Nanobody design against a Reichenbachiella DUF6150 family protein

The target is a DUF6150 family protein from an unclassified Reichenbachiella, and the sequence used may be just one domain of it.

Target sequence: MISLILFLIFLPWTGFSPSGSQFDPCEIYGKVYVESNPRYAHFRVYEDDSEAFADIIIFDEENTLYADEPGHWSFVDDRDFADVYIYFEKDRNLADFAVYYTDYASFAGCNR

The binder is a 112-residue nanobody, numbered sequentially rather than by an antibody scheme.

Starting design: EVQLVESGGGLVQAGGSLRLSCVASGITISKRYMAWYRQPPGNERDWVATIVFRATHYADSVKGRFTVSRDNAKNTLYLQMNSLEPEDTATYYCWDFKLDIWGQGTLVTVSS

The site combines strand residues, including the target's Y33, V34, E47, F88 and Y101, with loops bearing D49, D60, E62, F75, D77 and K90. It offers aromatic surfaces among many acidic side chains, and all three of the binder's CDR loops reach it.

All structures and outcomes here come from computational prediction, not measurement. Each trial makes one or more swaps in the template, the best design so far, and is compared with it.

Trial 1. F53M + D100L is expected to be a much weaker binder. In the template, the binder's F53 in CDR2 rests against the target's D60, F75 and Y101, while D100 in CDR3 forms a salt bridge with the target's K90. Methionine gives up the flat ring and leucine the charge. The variant cannot be placed reliably on the target, and either swap could be responsible.

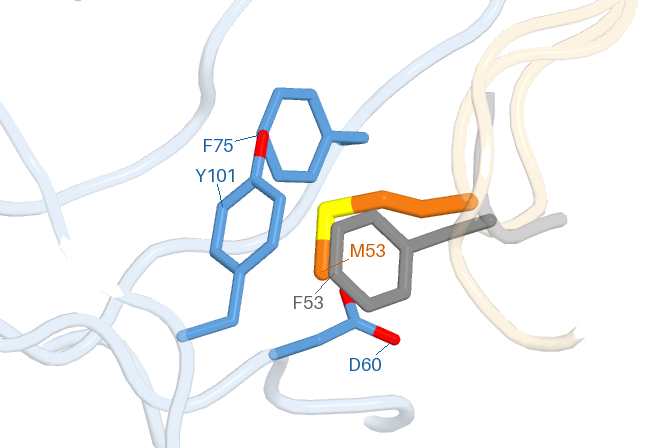
F53M overlaid on the template's pose near target D60, F75 and Y101, with the old side chain gray, the new one orange and target residues blue. In every panel, a dashed line is a polar contact in that particular model; a bond that most other predictions lack is treated as absent in the text.

Trial 2. With F97N, the design is expected to bind far more weakly. The binder's F97, in CDR3, lies against the target's F88, E89 and K90. Asparagine is smaller and polar, probably a poor cover for an aromatic ring and the hydrocarbon stretch of a lysine. No dependable binding arrangement emerges.

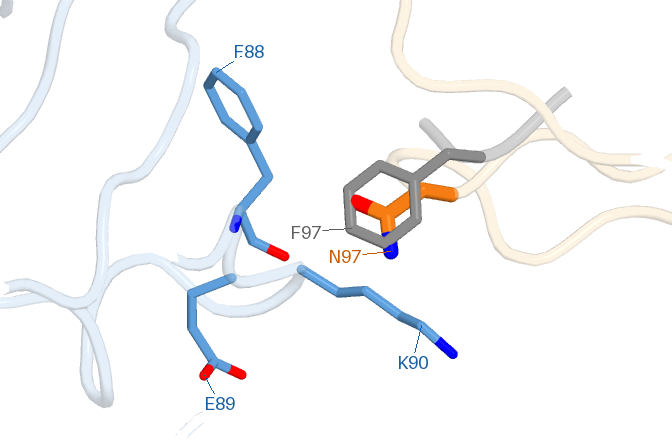
F97N beside target F88, E89 and K90.

Trial 3. Y33R + D100Y is also expected to be a much weaker binder. The binder's Y33, in CDR1, covers the target's V34 and F88, so arginine brings a charge to a nonpolar patch. Tyrosine at 100 cannot keep the salt bridge to the target's K90. Both are plausible costs, but the modelled complex is too uncertain to show new contacts.

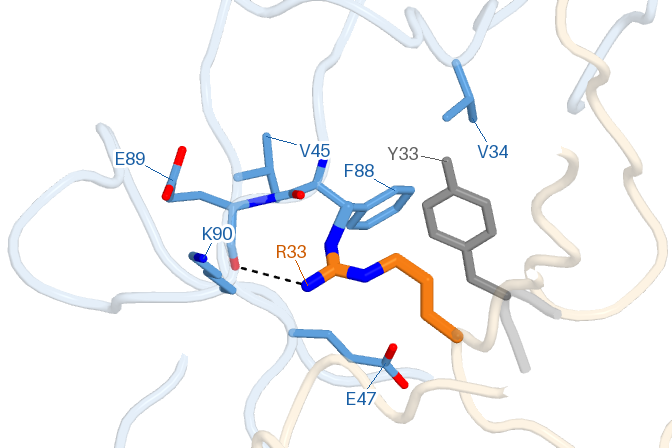
Y33R with target V34, E47, F88 and K90 nearby.

Trial 4. F97Y gives a design expected to be a weaker binder. The ring that meets the target's F88, E89 and K90 remains and gains only a hydroxyl, yet the binder's placement becomes unreliable. The penalty is smaller than with asparagine, which suggests that the ring helps but a polar group fits poorly here.

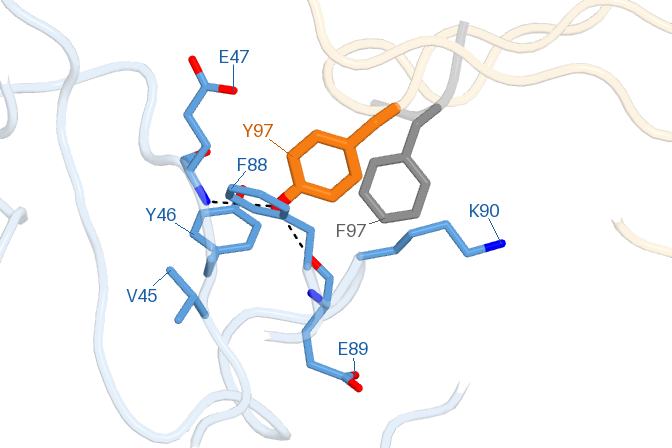
F97Y among target V45, E47, F88, E89 and K90.

Trial 5. For F53W + T56N, the expectation is a much weaker binder. Tryptophan may be too bulky for the space the binder's F53 fills by the target's D60, F75 and Y101. T56, also in CDR2, hydrogen-bonds to the target's D77 through its backbone, which asparagine could do in principle. Without a trustworthy model of the complex, the cause stays open.

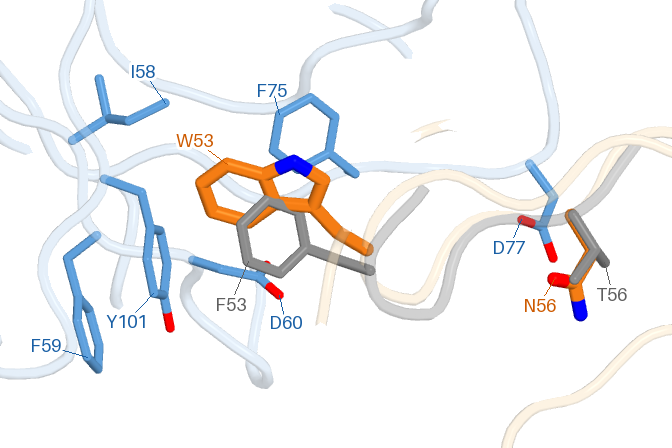
F53W + T56N near target D60, F75, D77 and Y101.

Trial 6. R54G + F97S is expected to bind much more weakly. The binder's R54, in CDR2, forms a salt bridge with the target's D60, hydrogen-bonds to the backbone of E61 and leans on E62. Glycine has no side chain for any of this, and serine removes the ring at 97. The variant finds no convincing position, and given trial 2, losing that ring could be reason enough.

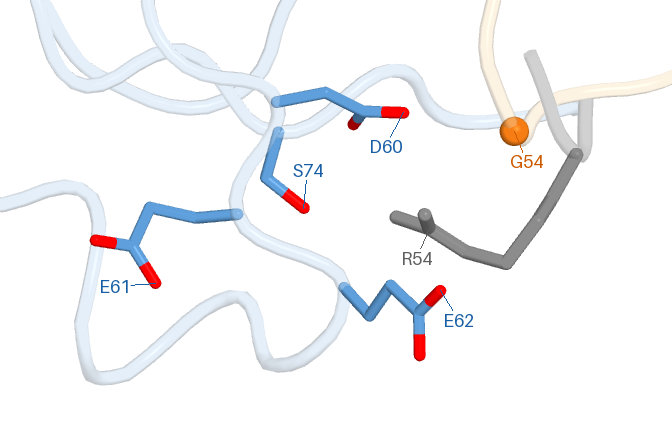
R54G beside target D60, E61 and E62.

Trial 7. Y33L is expected to be about as strong a binder as the template. Leucine keeps the contact with the target's F88 and lets go of V34. A nonpolar side chain without a ring therefore seems adequate here. With no gain, the template keeps its tyrosine.

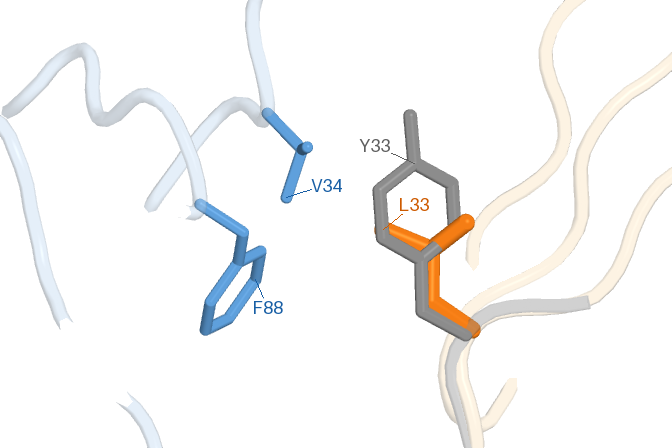
Y33L next to target V34 and F88.

Trial 8. A much weaker binder is expected from R54Y + K98R. Tyrosine replaces the charge facing the target's D60 with a rigid ring. The binder's K98, in CDR3, engages the target's E47 through a salt bridge and a hydrogen bond to its backbone, and arginine keeps the charge but changes its reach and shape. The predicted arrangement is unreliable, and the two effects cannot be separated.

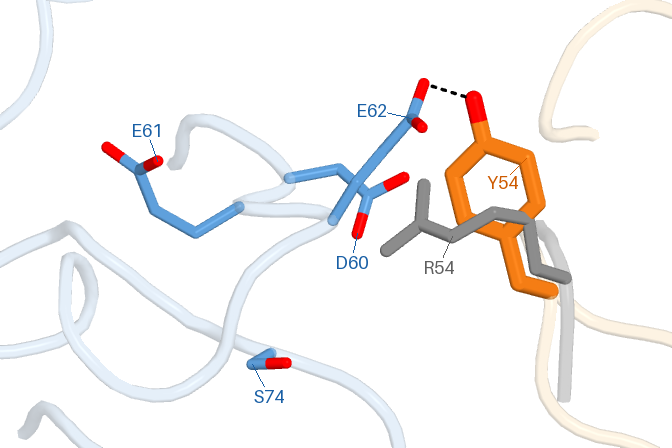
R54Y near target D60, E61 and E62.

Trial 9. R54N is expected to be a stronger binder. Arginine's links to the target's D60 and E61 disappear, and asparagine hydrogen-bonds to E62. The contacts alone do not explain why giving up a salt bridge helps, though a short polar side chain may sit more easily against this loop. R54N joins the template.

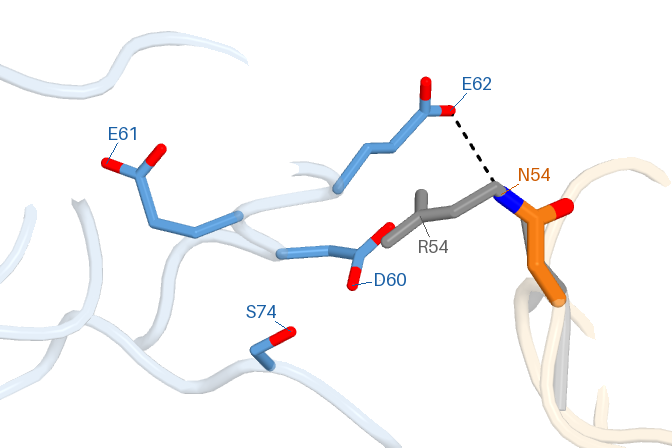
R54N beside target D60, E61 and E62.

Trial 10. R32K + N54S is expected to bind more weakly than the new template. The binder's R32, in CDR1, has no lasting contact with the target, and lysine only grazes the target's E47 and D49. Serine loses the hydrogen bond to E62 and merely brushes D60, F75 and D77. The binder's Y33 also slips off the target's V34. Serine may be too short, but this pair does not isolate it.

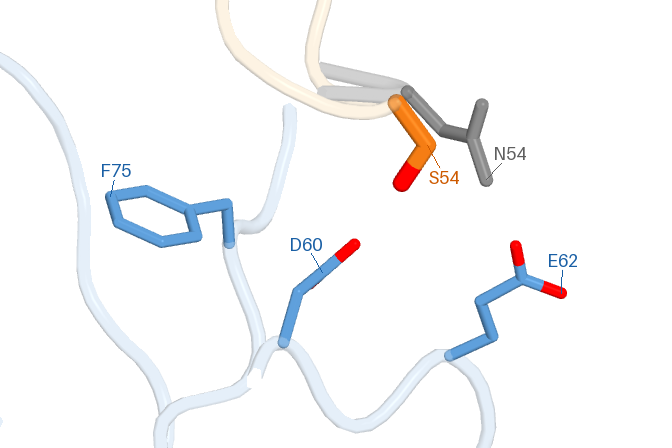
N54S with target D60, E62 and F75.

Trial 11. H57N + K98I yields what is expected to be a far weaker binder. The binder's H57, in CDR2, rests on the target's Y33 and D77, and asparagine may not reach as well. K98 now pairs with the target's D49 while still bonding to the E47 backbone, and isoleucine's side chain can do neither. Either loss could matter, and the variant has no reliable placement.

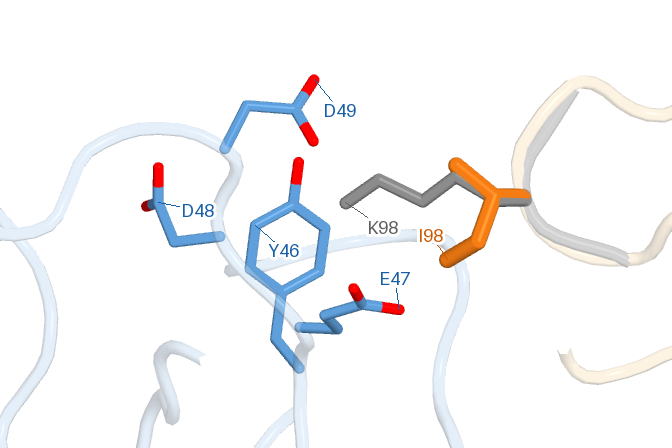
K98I overlaid on the template's pose near target E47, D48 and D49.

Trial 12. R32K alone is expected to be a weaker binder. Neither side chain holds a steady contact with the target. Elsewhere, the binder's V52 gains contact with the target's F75, and N54 loses its hydrogen bond to E62. The effect looks indirect, perhaps through loop shape. It also means that serine need not be the cause of the decline in trial 10.

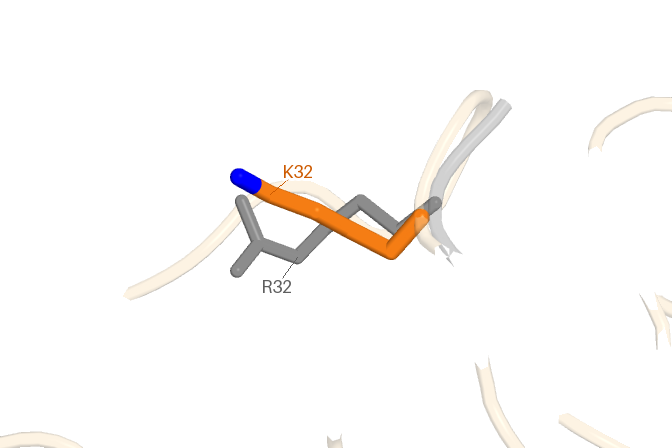
R32K, with no target residue close enough to draw.

Trial 13. With H57Q, the design is expected to be a stronger binder. Glutamine stays against the target's Y33, leaves D77 and adds a hydrogen bond to the backbone of V34. Its flexible amide apparently reaches a strand backbone group that histidine does not engage. H57Q is carried forward alongside R54N.

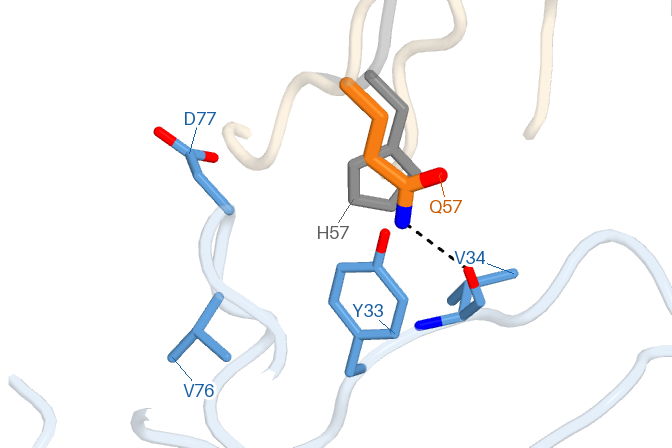
H57Q near target Y33, V34, V76 and D77.

Trial 14. F53Y + T56S is expected to be a stronger binder as well. Tyrosine retains the ring's contacts with the target's D60, F75 and Y101 and adds a hydrogen bond to E47, while serine keeps the backbone bond to D77. The binder's K31, in CDR1, moves its salt bridge from the target's D103 to D60 and meets Y101. N54 now rests against the target's E62 without hydrogen-bonding to it. The new hydroxyl is an attractive explanation, but neither swap is tested alone. Both enter the template.

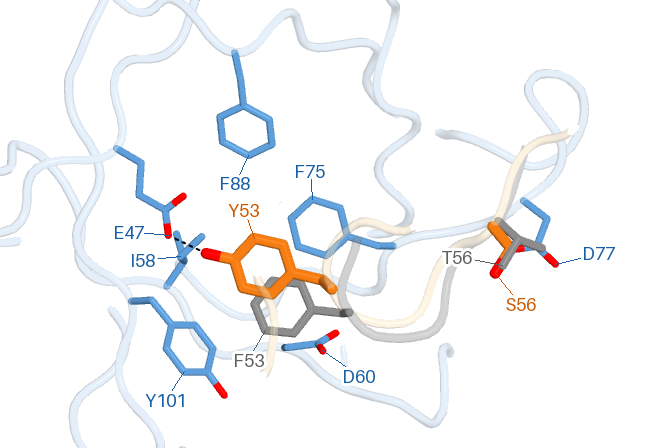
F53Y + T56S among target E47, D60, F75, D77 and Y101.

Trial 15. Y53N + S56R is expected to be a much weaker binder. Asparagine hydrogen-bonds to the target's D60 and still touches F75, but loses E47 and Y101. Arginine preserves the backbone bond to D77 and adds no salt bridge. The wider interface loosens too: the binder's K31 leaves Y101, N54 leaves E62, and F97 loses a backbone hydrogen bond that it makes to K90 in the template.

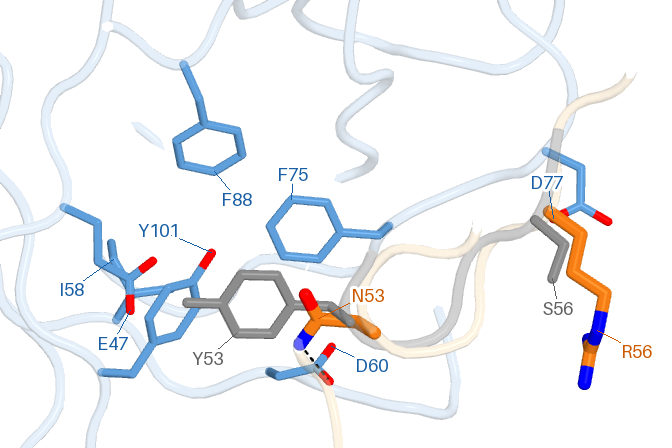
Y53N + S56R among target E47, D60, F75, D77 and Y101.

Trial 16. Y53N by itself is expected to bind far more weakly, so this swap is sufficient for a large loss. The complex can no longer be modelled with confidence. Asparagine probably cannot fill the space by the target's F75 and Y101 or span the distance to E47 as tyrosine does.

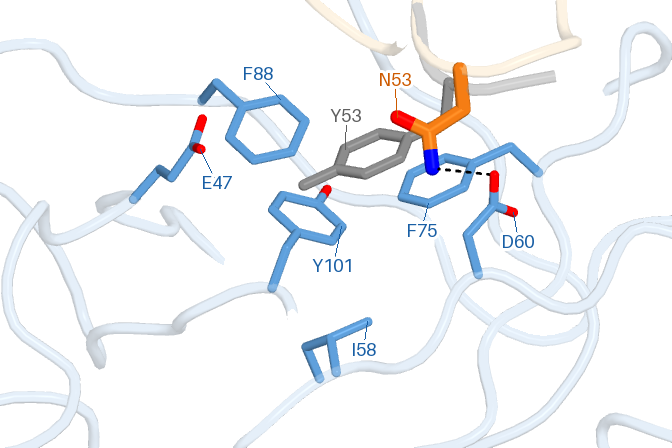
Y53N near target E47, D60, F75 and Y101.

The best design is the template from trial 14, carrying F53Y + R54N + T56S + H57Q, all in CDR2. It is expected to be a much stronger binder than the starting design, and its interface is predicted with confidence.

Final design: EVQLVESGGGLVQAGGSLRLSCVASGITISKRYMAWYRQPPGNERDWVATIVYNASQYADSVKGRFTVSRDNAKNTLYLQMNSLEPEDTATYYCWDFKLDIWGQGTLVTVSS

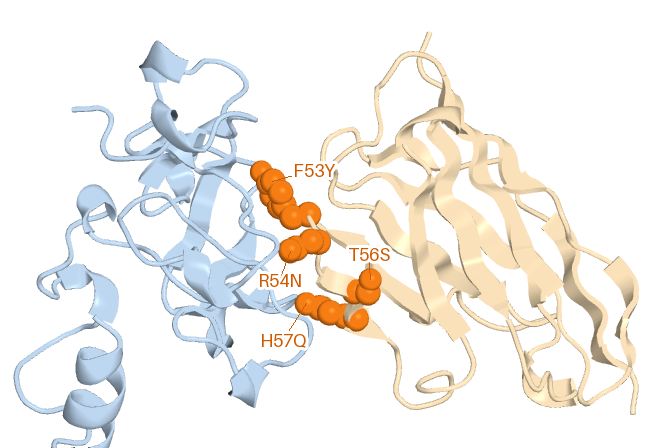
The final complex, with the target pale blue, the binder pale orange and side chains that differ from the start as orange spheres.

The predictions favor a binder anchored by two aromatic rings: tyrosine at 53, against the target's D60, F75 and Y101 and bonded to E47, and phenylalanine at 97, against F88 and K90. Asparagine at either position is strongly disfavored, and even a hydroxyl on ring 97 is a cost. Binder position 33 accepts tyrosine or leucine over the target's F88, while V52 and A55 supply further nonpolar contact.

Around these, the predictions favor neutral amides: asparagine at 54 beside the target's E62, and glutamine at 57 reaching the V34 backbone. Position 56 binds the target's D77 through its backbone, and serine fits there. R32 is best kept despite having no steady contact. The binder's K31, K98 and D100 pair with the target's D60, D49 and K90 and are sensible to retain, although K31 is never swapped and the others change only in pairs. Avoid assuming that this acidic site rewards every positive charge, since position 54 is predicted to do better without its arginine.